# Substitutions in an antibody Fv directed at a cyclophilin-like protein

The target was a cyclophilin-like domain-containing protein from Bacillota.

Target sequence (residues cited without a prefix): MKKIIILLCLVLLMTGCTKTSDEPTNESNENATENINTEDKKMQIEVKGNGKMIVYELNDSQAAKDLYAQLPLSMEVENFSTNEKVFYPPQKLNTQNTPLANADIGTLAYYSPWGDVVMFYDYFGKGGQLYELGLAISGQESIELLSGTIVITIKE

Starting Fv (heavy chain H: and light chain L:, each numbered sequentially): VH: EVQLVESGGGLVQPGGSLRLSCATSGFTLSSNIMSWVRQAPGKGLVWIGEVNFKSGIINYTPSLKDQFTISRDNAKNTLYLQMNSLRAEDTAVYYCTRSDTELIKFRSRIFDYWGQGTLVTVSS VL: DIQMTQSPSSLSASVGDRVTITCRASQDVSLGLNWYQQKPGKAPKLLIYYADNLASGVPSRFSGSGSGTDFTFTISSLQPEDIATYYCQQSFDVPFTFGQGTKLEIK

The two are predicted to dock like this:
């Protein structure tokens, strides 16, 4: 079918910004053309602990970028309530342009009033100042089993 | 049994300062969010702010944060409210109250126990 | 800030009457709504939490319902000891805000 892809950035040269819009007003789609599909630059992270591994794909929000920029991290995971494993990044995340979560198992979120990143392993729904950072793409069934020290790293 | 006891209220002149204390007993403070709430005479309830006693993280009603400072002393199981630049509209009964994190669902704050309150009167 | 509006501001009812108080939030608070009773000269007392859960030791004549922006508090059969001011409180987002209160009197 038609794949209209918004072109990307260069491999090594800075070629001034060009804003192709590729994109017409409302058609979507193609141009991979070459090329590179910007999906190859998805921000993915690994959370390892207690012999388990979860992979999250982060969205492109500011808060997700701020978490990504702090990795790698090693810290204790804590359980909260009956549906959450949490950790505290050393730097607060900027929640500008970050969507609010409607959380369920596998949602990765940030609760800005306490400054914790939340790994949901059961239903939550909506919460005030609960921002979505991404979703689990593998290992979500192991989130509830995380304990002790977890290591959070960039997945290339 | 759970007890919350406020103290330090009294008469103070406009522009003055006052520090309130909330002594706690009968529960594990590190499993709790503690809040200050005030009530002007004949008026409704206003949440001032909170401290999460496990993490030490503090949040305020934004319009009040420049005037009030919440602090804690974990060794004494005590919550504090420092009030500065007091004005007549700060006259109120000041309550401390708790949200037990084992009762909290969905990050909600549920104020299940309240102290008796301490009256602050700001008058010339 | 989420604004909470109670209706009515006051009411009088007879012993045995069914009493209903409403609370409206300025935005969606999901189920994050609590109800408190405050008797004259006393601290508030939690009655209902998370929209419809009865707090420990609270008589079953008290109930709550609703979600989103519209919530209802009900006393199924009013008793003399229910003279109080009743407050709703949204527990969804910082700053946690209260309704202005509903003063309940017995005729």
């Amino acid at each position: 079918m038609k794949k209209i892809i918004i072109l990307l950035c260069l491999v090594l040269l800075m070629t001034g910004c060009t804003k192709t819009s590729d994109e017409p007003t409302n058609e979507s789609n193609e141009n991979a053309t070459e090329n590179i599909n910007t999906e190859d630059k998805k921000m993915q992270i690994e959370v390892k602990g207690n012999g388990k591994m979860i992979v999250y794909e982060l969205n492109d929000s500011q808060a997700a970028k701020d978490l990504y920029a702090q990795l790698p991290l090693s810290m204790e995971v804590e359980n909260f309530s009956t549906n959450e494993k949490v950790f505290y990044p050393p730097q607060k995340l900027n929640t500008q342009n970050t969507p609010l979560a409607n959380a369920d198992i596998g949602t990765l979120a940030y609760y800005s009033p306490w400054g914790d990143v939340v790994m949901f392993y059961d239903y939550f729904g909506k919460g005030g100042q609960l921002y979505e950072l991404g979703l689990a793409i593998s290992g979500q069934e192991s989130i509830e089993l995380l304990s002790g020290t977890i290591v959070i790293t960039i997945k290339e | 049994e759970v007890q919350l006891v406020e103290s330090g209220g009294g008469l103070v002149q406009p522009g003055g300062s006052l520090r309130l204390s909330c002594a706690t007993s009968g529960f594990t403070l590190s499993s709790n969010i503690m809040s200050w709430v005030r009530q002007a005479p004949g008026k409704g309830l206003v949440w001032i702010g909170e401290v999460n006693f496990k993490s030490g993280i503090i949040n305020y009603t934004p319009s009040l944060k420049d005037q009030f400072t919440i602090s804690r002393d974990n060794a004494k199981n005590t919550l504090y409210l420092q009030m500065n630049s007091l004005r007549a509209e700060d006259t109120a009964v000041y309550y401390c109250t708790r949200s037990d994190t084992e009762l909290i669902k969905f990050r909600s704050r549920i104020f299940d126990y309240w102290g008796q309150g301490t009256l602050v009167t700001v008058s010339s | 800030d989420i604004q909470m509006t109670q209706s009515p501001s006051s009411l009088s009812a007879s012993v045995g009457d069914r009493v209903t108080i409403t609370c409206r939030a300025s935005q969606d608070v999901s189920l994050g709504l609590n109800w408190y009773q405050q008797k004259p000269g006393k601290a508030p007392k939690l009655l209902i939490y998370y929209a419809d859960n009865l707090a420990s030791g609270v008589p079953s004549r008290f109930s709550g319902s609703g979600s989103g922006t519209d919530f209802t508090f009900t006393i199924s059969s009013l008793q003399p000891e229910d003279i109080a001011t009743y407050y709703c409180q949204q527990s969804f987002d910082v700053p946690f805000t209260f309704g202005q209160g509903t003063k309940l009197e017995i005729k």

All structures and binding effects described here were inferred by computation, not observed experimentally.

## Trial 1: H:N52D and L:F92V

With H:N52D and L:F92V, predicted affinity decreased sharply. In the parent, H:N52 in CDR-H2 grazed W114, while L:F92 in CDR-L3 lay against K126, G127 and G128 and formed a backbone hydrogen bond with G128. Valine offers much less surface to cover such a loop, but the variant could not be placed reliably, so the cause remained uncertain.

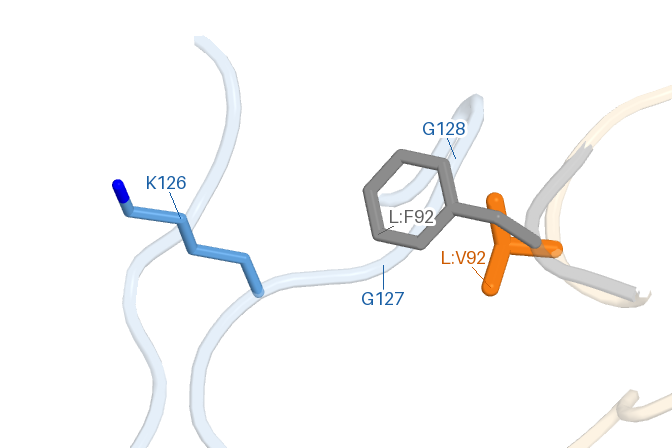
L:F92V beside K126, G127 and G128, with the variant overlaid on the parent's pose (old side chain gray, new orange, target blue). Dashes in these pictures mark polar contacts in a single prediction; the description keeps to bonds found in a majority of the models.

## Trial 2: H:R107G and H:R109A

The CDR-H3 substitutions H:R107G and H:R109A were predicted to destabilize the complex. H:R107 had rested against F80, Y111, W114 and F124 and formed salt bridges with E84 and D116. H:R109 had hydrogen-bonded to Y111 and contacted W114. Neither small replacement held a contact, and the Fv shifted. Arginine can lie along aromatic rings while pairing with acids, and losing those interactions probably outweighed the new contacts made elsewhere.

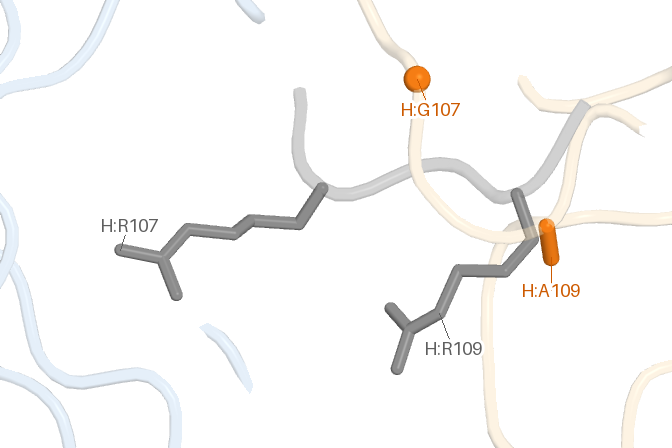
H:R107G and H:R109A, with the parent overlaid on the new pose and no target residue near enough to show.

## Trial 3: H:F106I and H:R107M

Combining H:F106I with H:R107M gave a poorer predicted binder. H:I106 contacted F80, E84 and W114 in place of the phenylalanine's partner, F124. H:M107 touched Y111, F124 and L130 but, being uncharged, could not form salt bridges with E84 and D116. The H:K54 bridge to E78 also disappeared. Nonpolar contact apparently did not make up for the lost charge pairs.

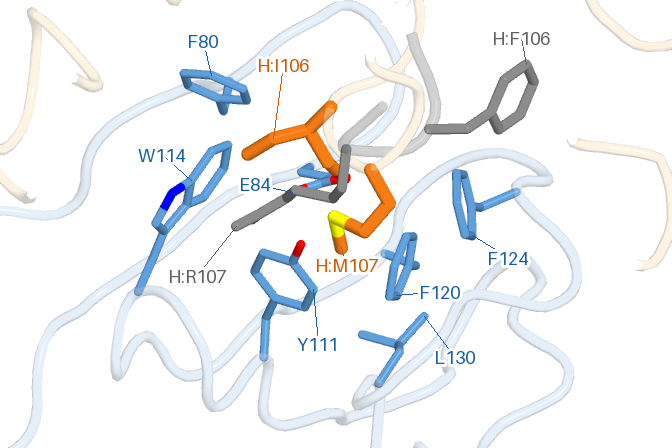
H:F106I and H:R107M among F80, E84, Y111, W114, F124 and L130.

## Trial 4: H:N59D and H:T101S

H:N59D together with H:T101S was predicted to be damaging. H:N59 in CDR-H2 had contacted P113 and hydrogen-bonded to its backbone; aspartate did neither, plausibly because it lacks the amide NH₂ needed to donate to a carbonyl. In CDR-H3, H:S101 gained a backbone hydrogen bond to S81, which seemed insufficient compensation.

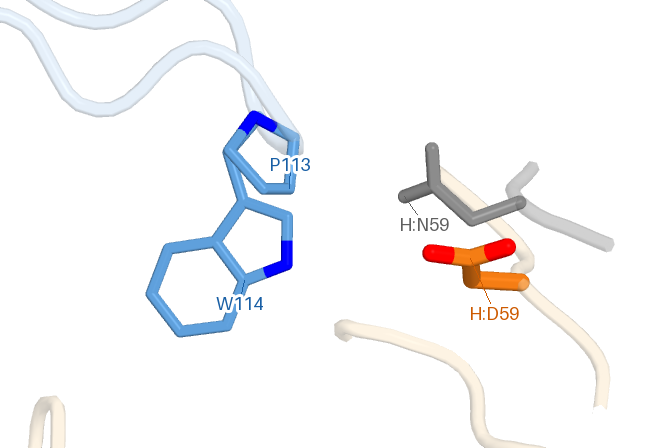
H:N59D near P113 and W114.

## Trial 5: H:S55N and H:T101L

Predicted affinity increased with H:S55N and H:T101L. Neither original residue had made a lasting target contact. Now H:N55 in CDR-H2 hydrogen-bonded to Y88, and H:L101 settled against F80, although the H:K54 bridge to E78 was lost. The longer side chains appeared to reach suitable partners, an amide for a tyrosine and a hydrocarbon for a phenyl ring, but their contributions could not be separated. This variant became the parent.

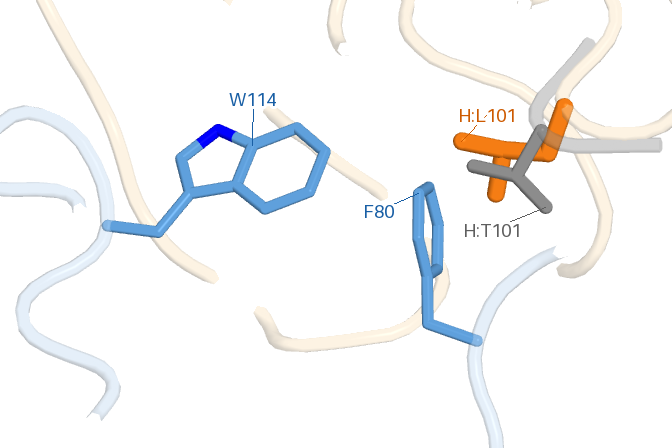
H:T101L beside F80 and W114.

## Trial 6: H:N55L and H:F106G

The pair H:N55L and H:F106G was predicted to destabilize the complex severely. H:L55 contacted Y88 and W114 but gave up the hydrogen bond to Y88. H:G106 only brushed F80, leaving nothing in place of the ring against F124, and both H:N59 and L:V94 lost hold of P113. Glycine may also have loosened CDR-H3.

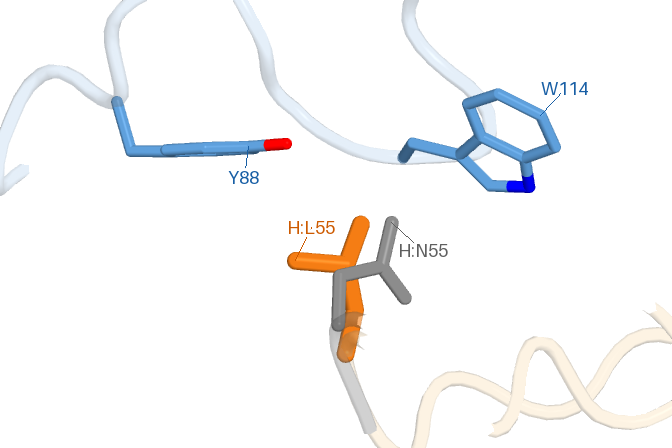
H:N55L beside Y88 and W114.

## Trial 7: H:F106W and H:R109T

Introducing H:F106W and H:R109T produced a much poorer predicted binder. Tryptophan still met F124, but the short H:T109 reached neither Y111 nor W114. The Fv moved, and L:D28 lost its salt bridge to K126. The lost H:109 contacts, the bulkier ring at H:106, or both could have been responsible.

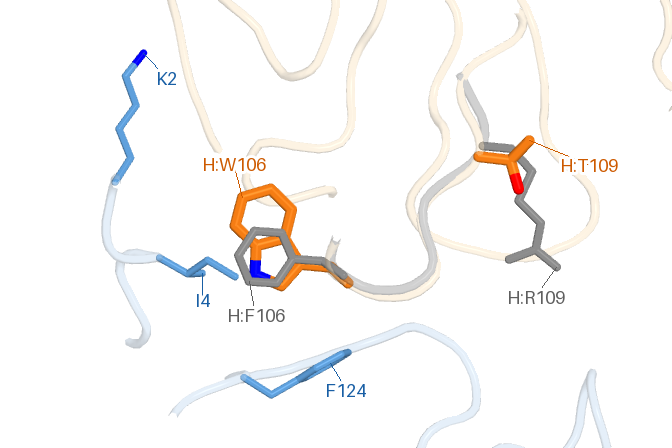
H:F106W and H:R109T with target K2, I4 and F124, the parent overlaid on the new pose.

## Trial 8: H:R109G and L:D93Y

Predicted affinity decreased with H:R109G and L:D93Y. Glycine removed the H:109 contacts with Y111 and W114. In CDR-L3, L:Y93 stayed against G128 and Q129 but lacked the aspartate's hydrogen bond to Q129. H:F106 and H:R107 also parted from F124, suggesting that the disturbance spread along CDR-H3.

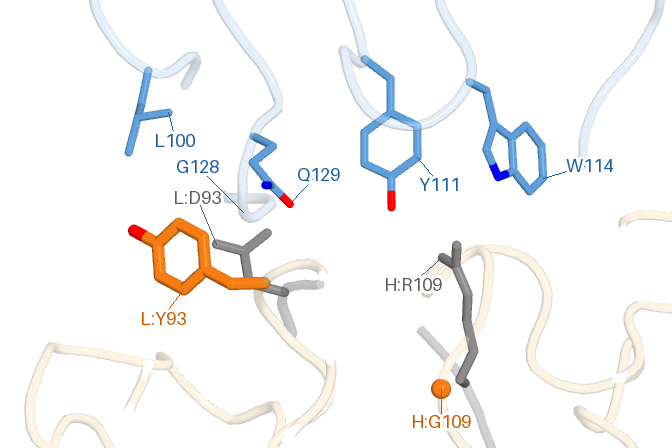
H:R109G and L:D93Y near Y111, W114, G128 and Q129.

## Trial 9: H:N59D and H:I104L

H:N59D paired with H:I104L was predicted to be highly damaging. Aspartate again failed to hydrogen-bond to the P113 backbone, and L:V94 lost its contact with P113 and a backbone hydrogen bond to Q129. At H:104 in CDR-H3, isoleucine had skimmed S81, and leucine merely skimmed F80 and S81. Two setbacks sharing H:N59D implicated the missing donor, although that substitution was never tested alone.

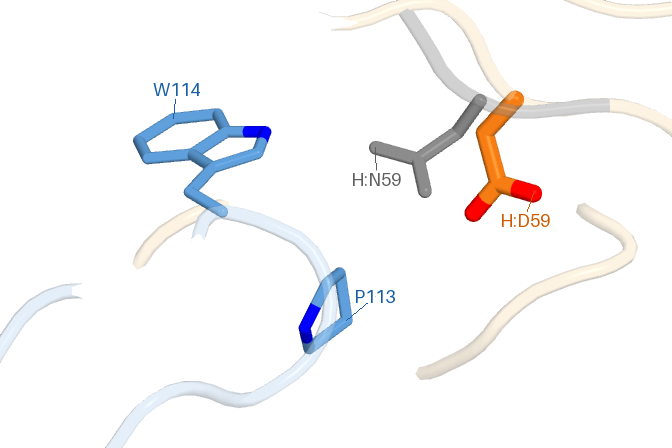
H:N59D alongside P113 and W114.

## Trial 10: H:L101D and H:I104K

A large decrease in predicted affinity followed H:L101D and H:I104K. Aspartate abandoned the leucine's contact with F80, while H:K104 lay against F80 and W114. The Fv shifted, forming new hydrogen bonds to P113 and Y111 but losing those from H:N55 to Y88 and H:N59 to P113. This aromatic patch probably suited nonpolar side chains better than the two new charges.

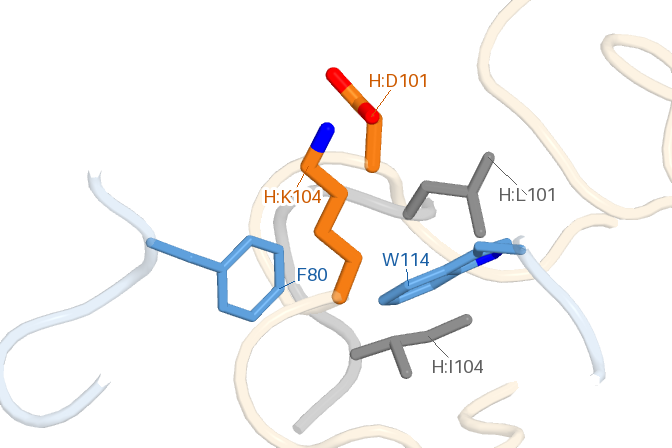
H:L101D and H:I104K near F80 and W114, with the parent overlaid on the new pose.

## Trial 11: H:I57V and L:F92Y

H:I57V and L:F92Y were predicted to be tolerated, with little change either way. The smaller H:V57 in CDR-H2 still touched W114, and L:Y92 preserved the contacts with K126–G128, including the backbone hydrogen bond. H:N55 added a contact with Y88. Both substitutions retained the chemical character of the originals, which likely explained the neutral result. The parent was kept.

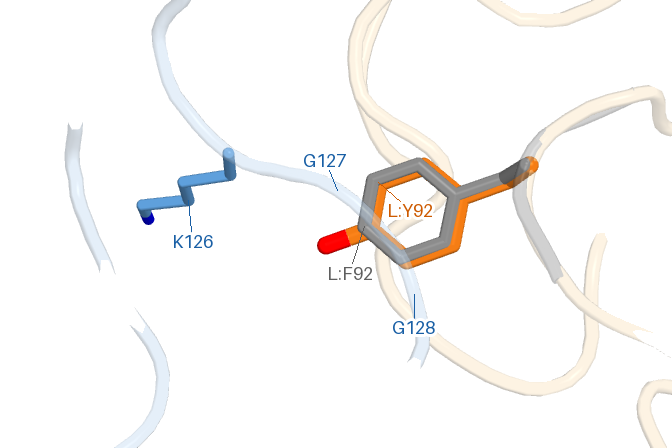
L:F92Y beside K126, G127 and G128, with the parent overlaid on the new pose.

## Trial 12: H:R109K and L:D93E

The variant carrying H:R109K and L:D93E was a far poorer predicted binder. Lysine, lacking arginine's flat guanidinium group, made only glancing contact with Y111 and W114. The longer L:E93 remained against G128 and Q129 but lost the hydrogen bond to Q129. Both charges were conserved, so shape and hydrogen-bond geometry seemed to matter at one or both sites.

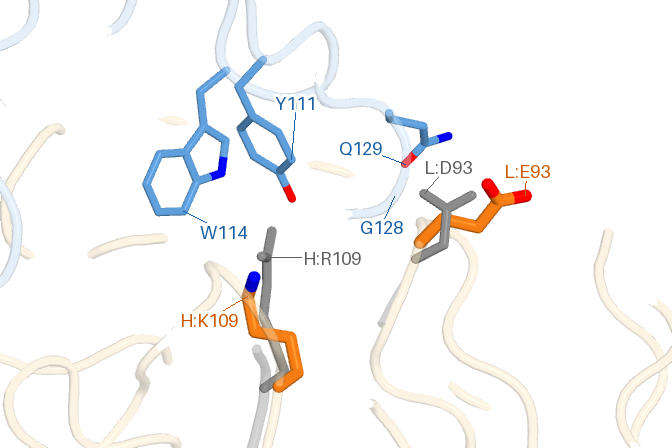
H:R109K and L:D93E near Y111, W114, G128 and Q129.

## Trial 13: L:D28P and L:F92K

L:D28P with L:F92K was predicted to destabilize the complex. Proline removed the CDR-L1 salt bridge to K126. L:K92 touched only G128, without the backbone hydrogen bond, and L:D93 lost its contact with G128 and its bond to Q129. Removing an acid and adding a base near K126 probably made the light chain a worse match for this loop.

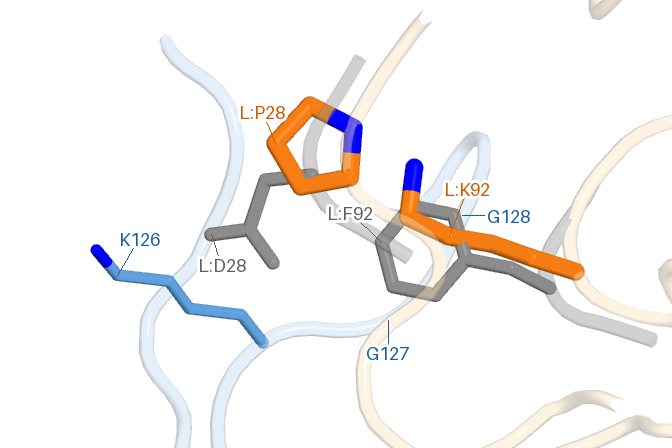
L:D28P and L:F92K by K126, G127 and G128.

## Trial 14: H:I57T and H:R109Y

H:I57T and H:R109Y together were predicted to be advantageous. H:T57 kept the contact with W114, and H:N55 gained one with Y88. H:Y109 gave up arginine's hydrogen bond to Y111 but both lay against W114 and hydrogen-bonded to it. A flat group with hydrogen-bonding capacity is common to tyrosine and arginine and absent from glycine, alanine, threonine and lysine, which may explain the pattern at H:109. Neither substitution was isolated, and both were carried forward.

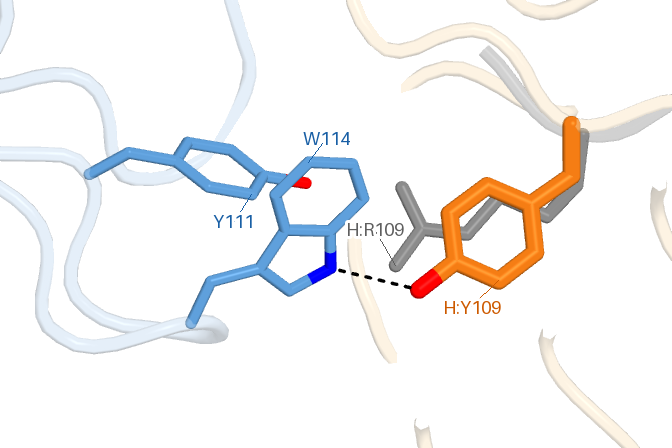
H:R109Y beside Y111 and W114.

## The design with H:S55N, H:I57T, H:T101L and H:R109Y

The trial 14 variant was the best overall. It was a better predicted binder than the starting Fv, and its interface was modelled with confidence.

Final sequence: VH: EVQLVESGGGLVQPGGSLRLSCATSGFTLSSNIMSWVRQAPGKGLVWIGEVNFKNGTINYTPSLKDQFTISRDNAKNTLYLQMNSLRAEDTAVYYCTRSDLELIKFRSYIFDYWGQGTLVTVSS VL: DIQMTQSPSSLSASVGDRVTITCRASQDVSLGLNWYQQKPGKAPKLLIYYADNLASGVPSRFSGSGSGTDFTFTISSLQPEDIATYYCQQSFDVPFTFGQGTKLEIK

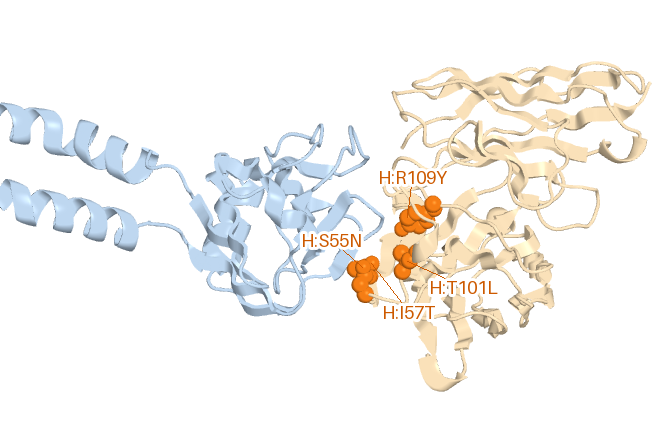
The final complex, with the target pale blue, the Fv pale orange and the substituted side chains as orange spheres.

## What the predictions favor against this target

The predictions favored covering the aromatic surface of F80, Y111, W114 and F124 with CDR-H3. Arginine at H:107 contacted all four rings while pairing with E84 and D116. Around it, the preferred residues were leucine at H:101 and isoleucine at H:104 against F80, phenylalanine at H:106 against Y123 and F124, and tyrosine at H:109 against W114.

H:I33 also contacted W114, as did H:57, which accommodated the β-branched isoleucine, valine and threonine. Asparagines at H:55 and H:59 supplied hydrogen bonds to Y88 and the P113 backbone, and H:K54 again paired with E78 in the final model. For the K126–Q129 loop, the predictions favored phenylalanine or tyrosine at L:92, aspartates at L:28 and L:93, and a backbone hydrogen bond from L:V94 to Q129.

They disfavored variants that removed the charge at H:107, placed small residues or lysine at H:109, introduced aspartate at H:59, added charges beside F80, or lost the ring at L:92. Because every trial changed two residues, these preferences remained inferences from paired substitutions.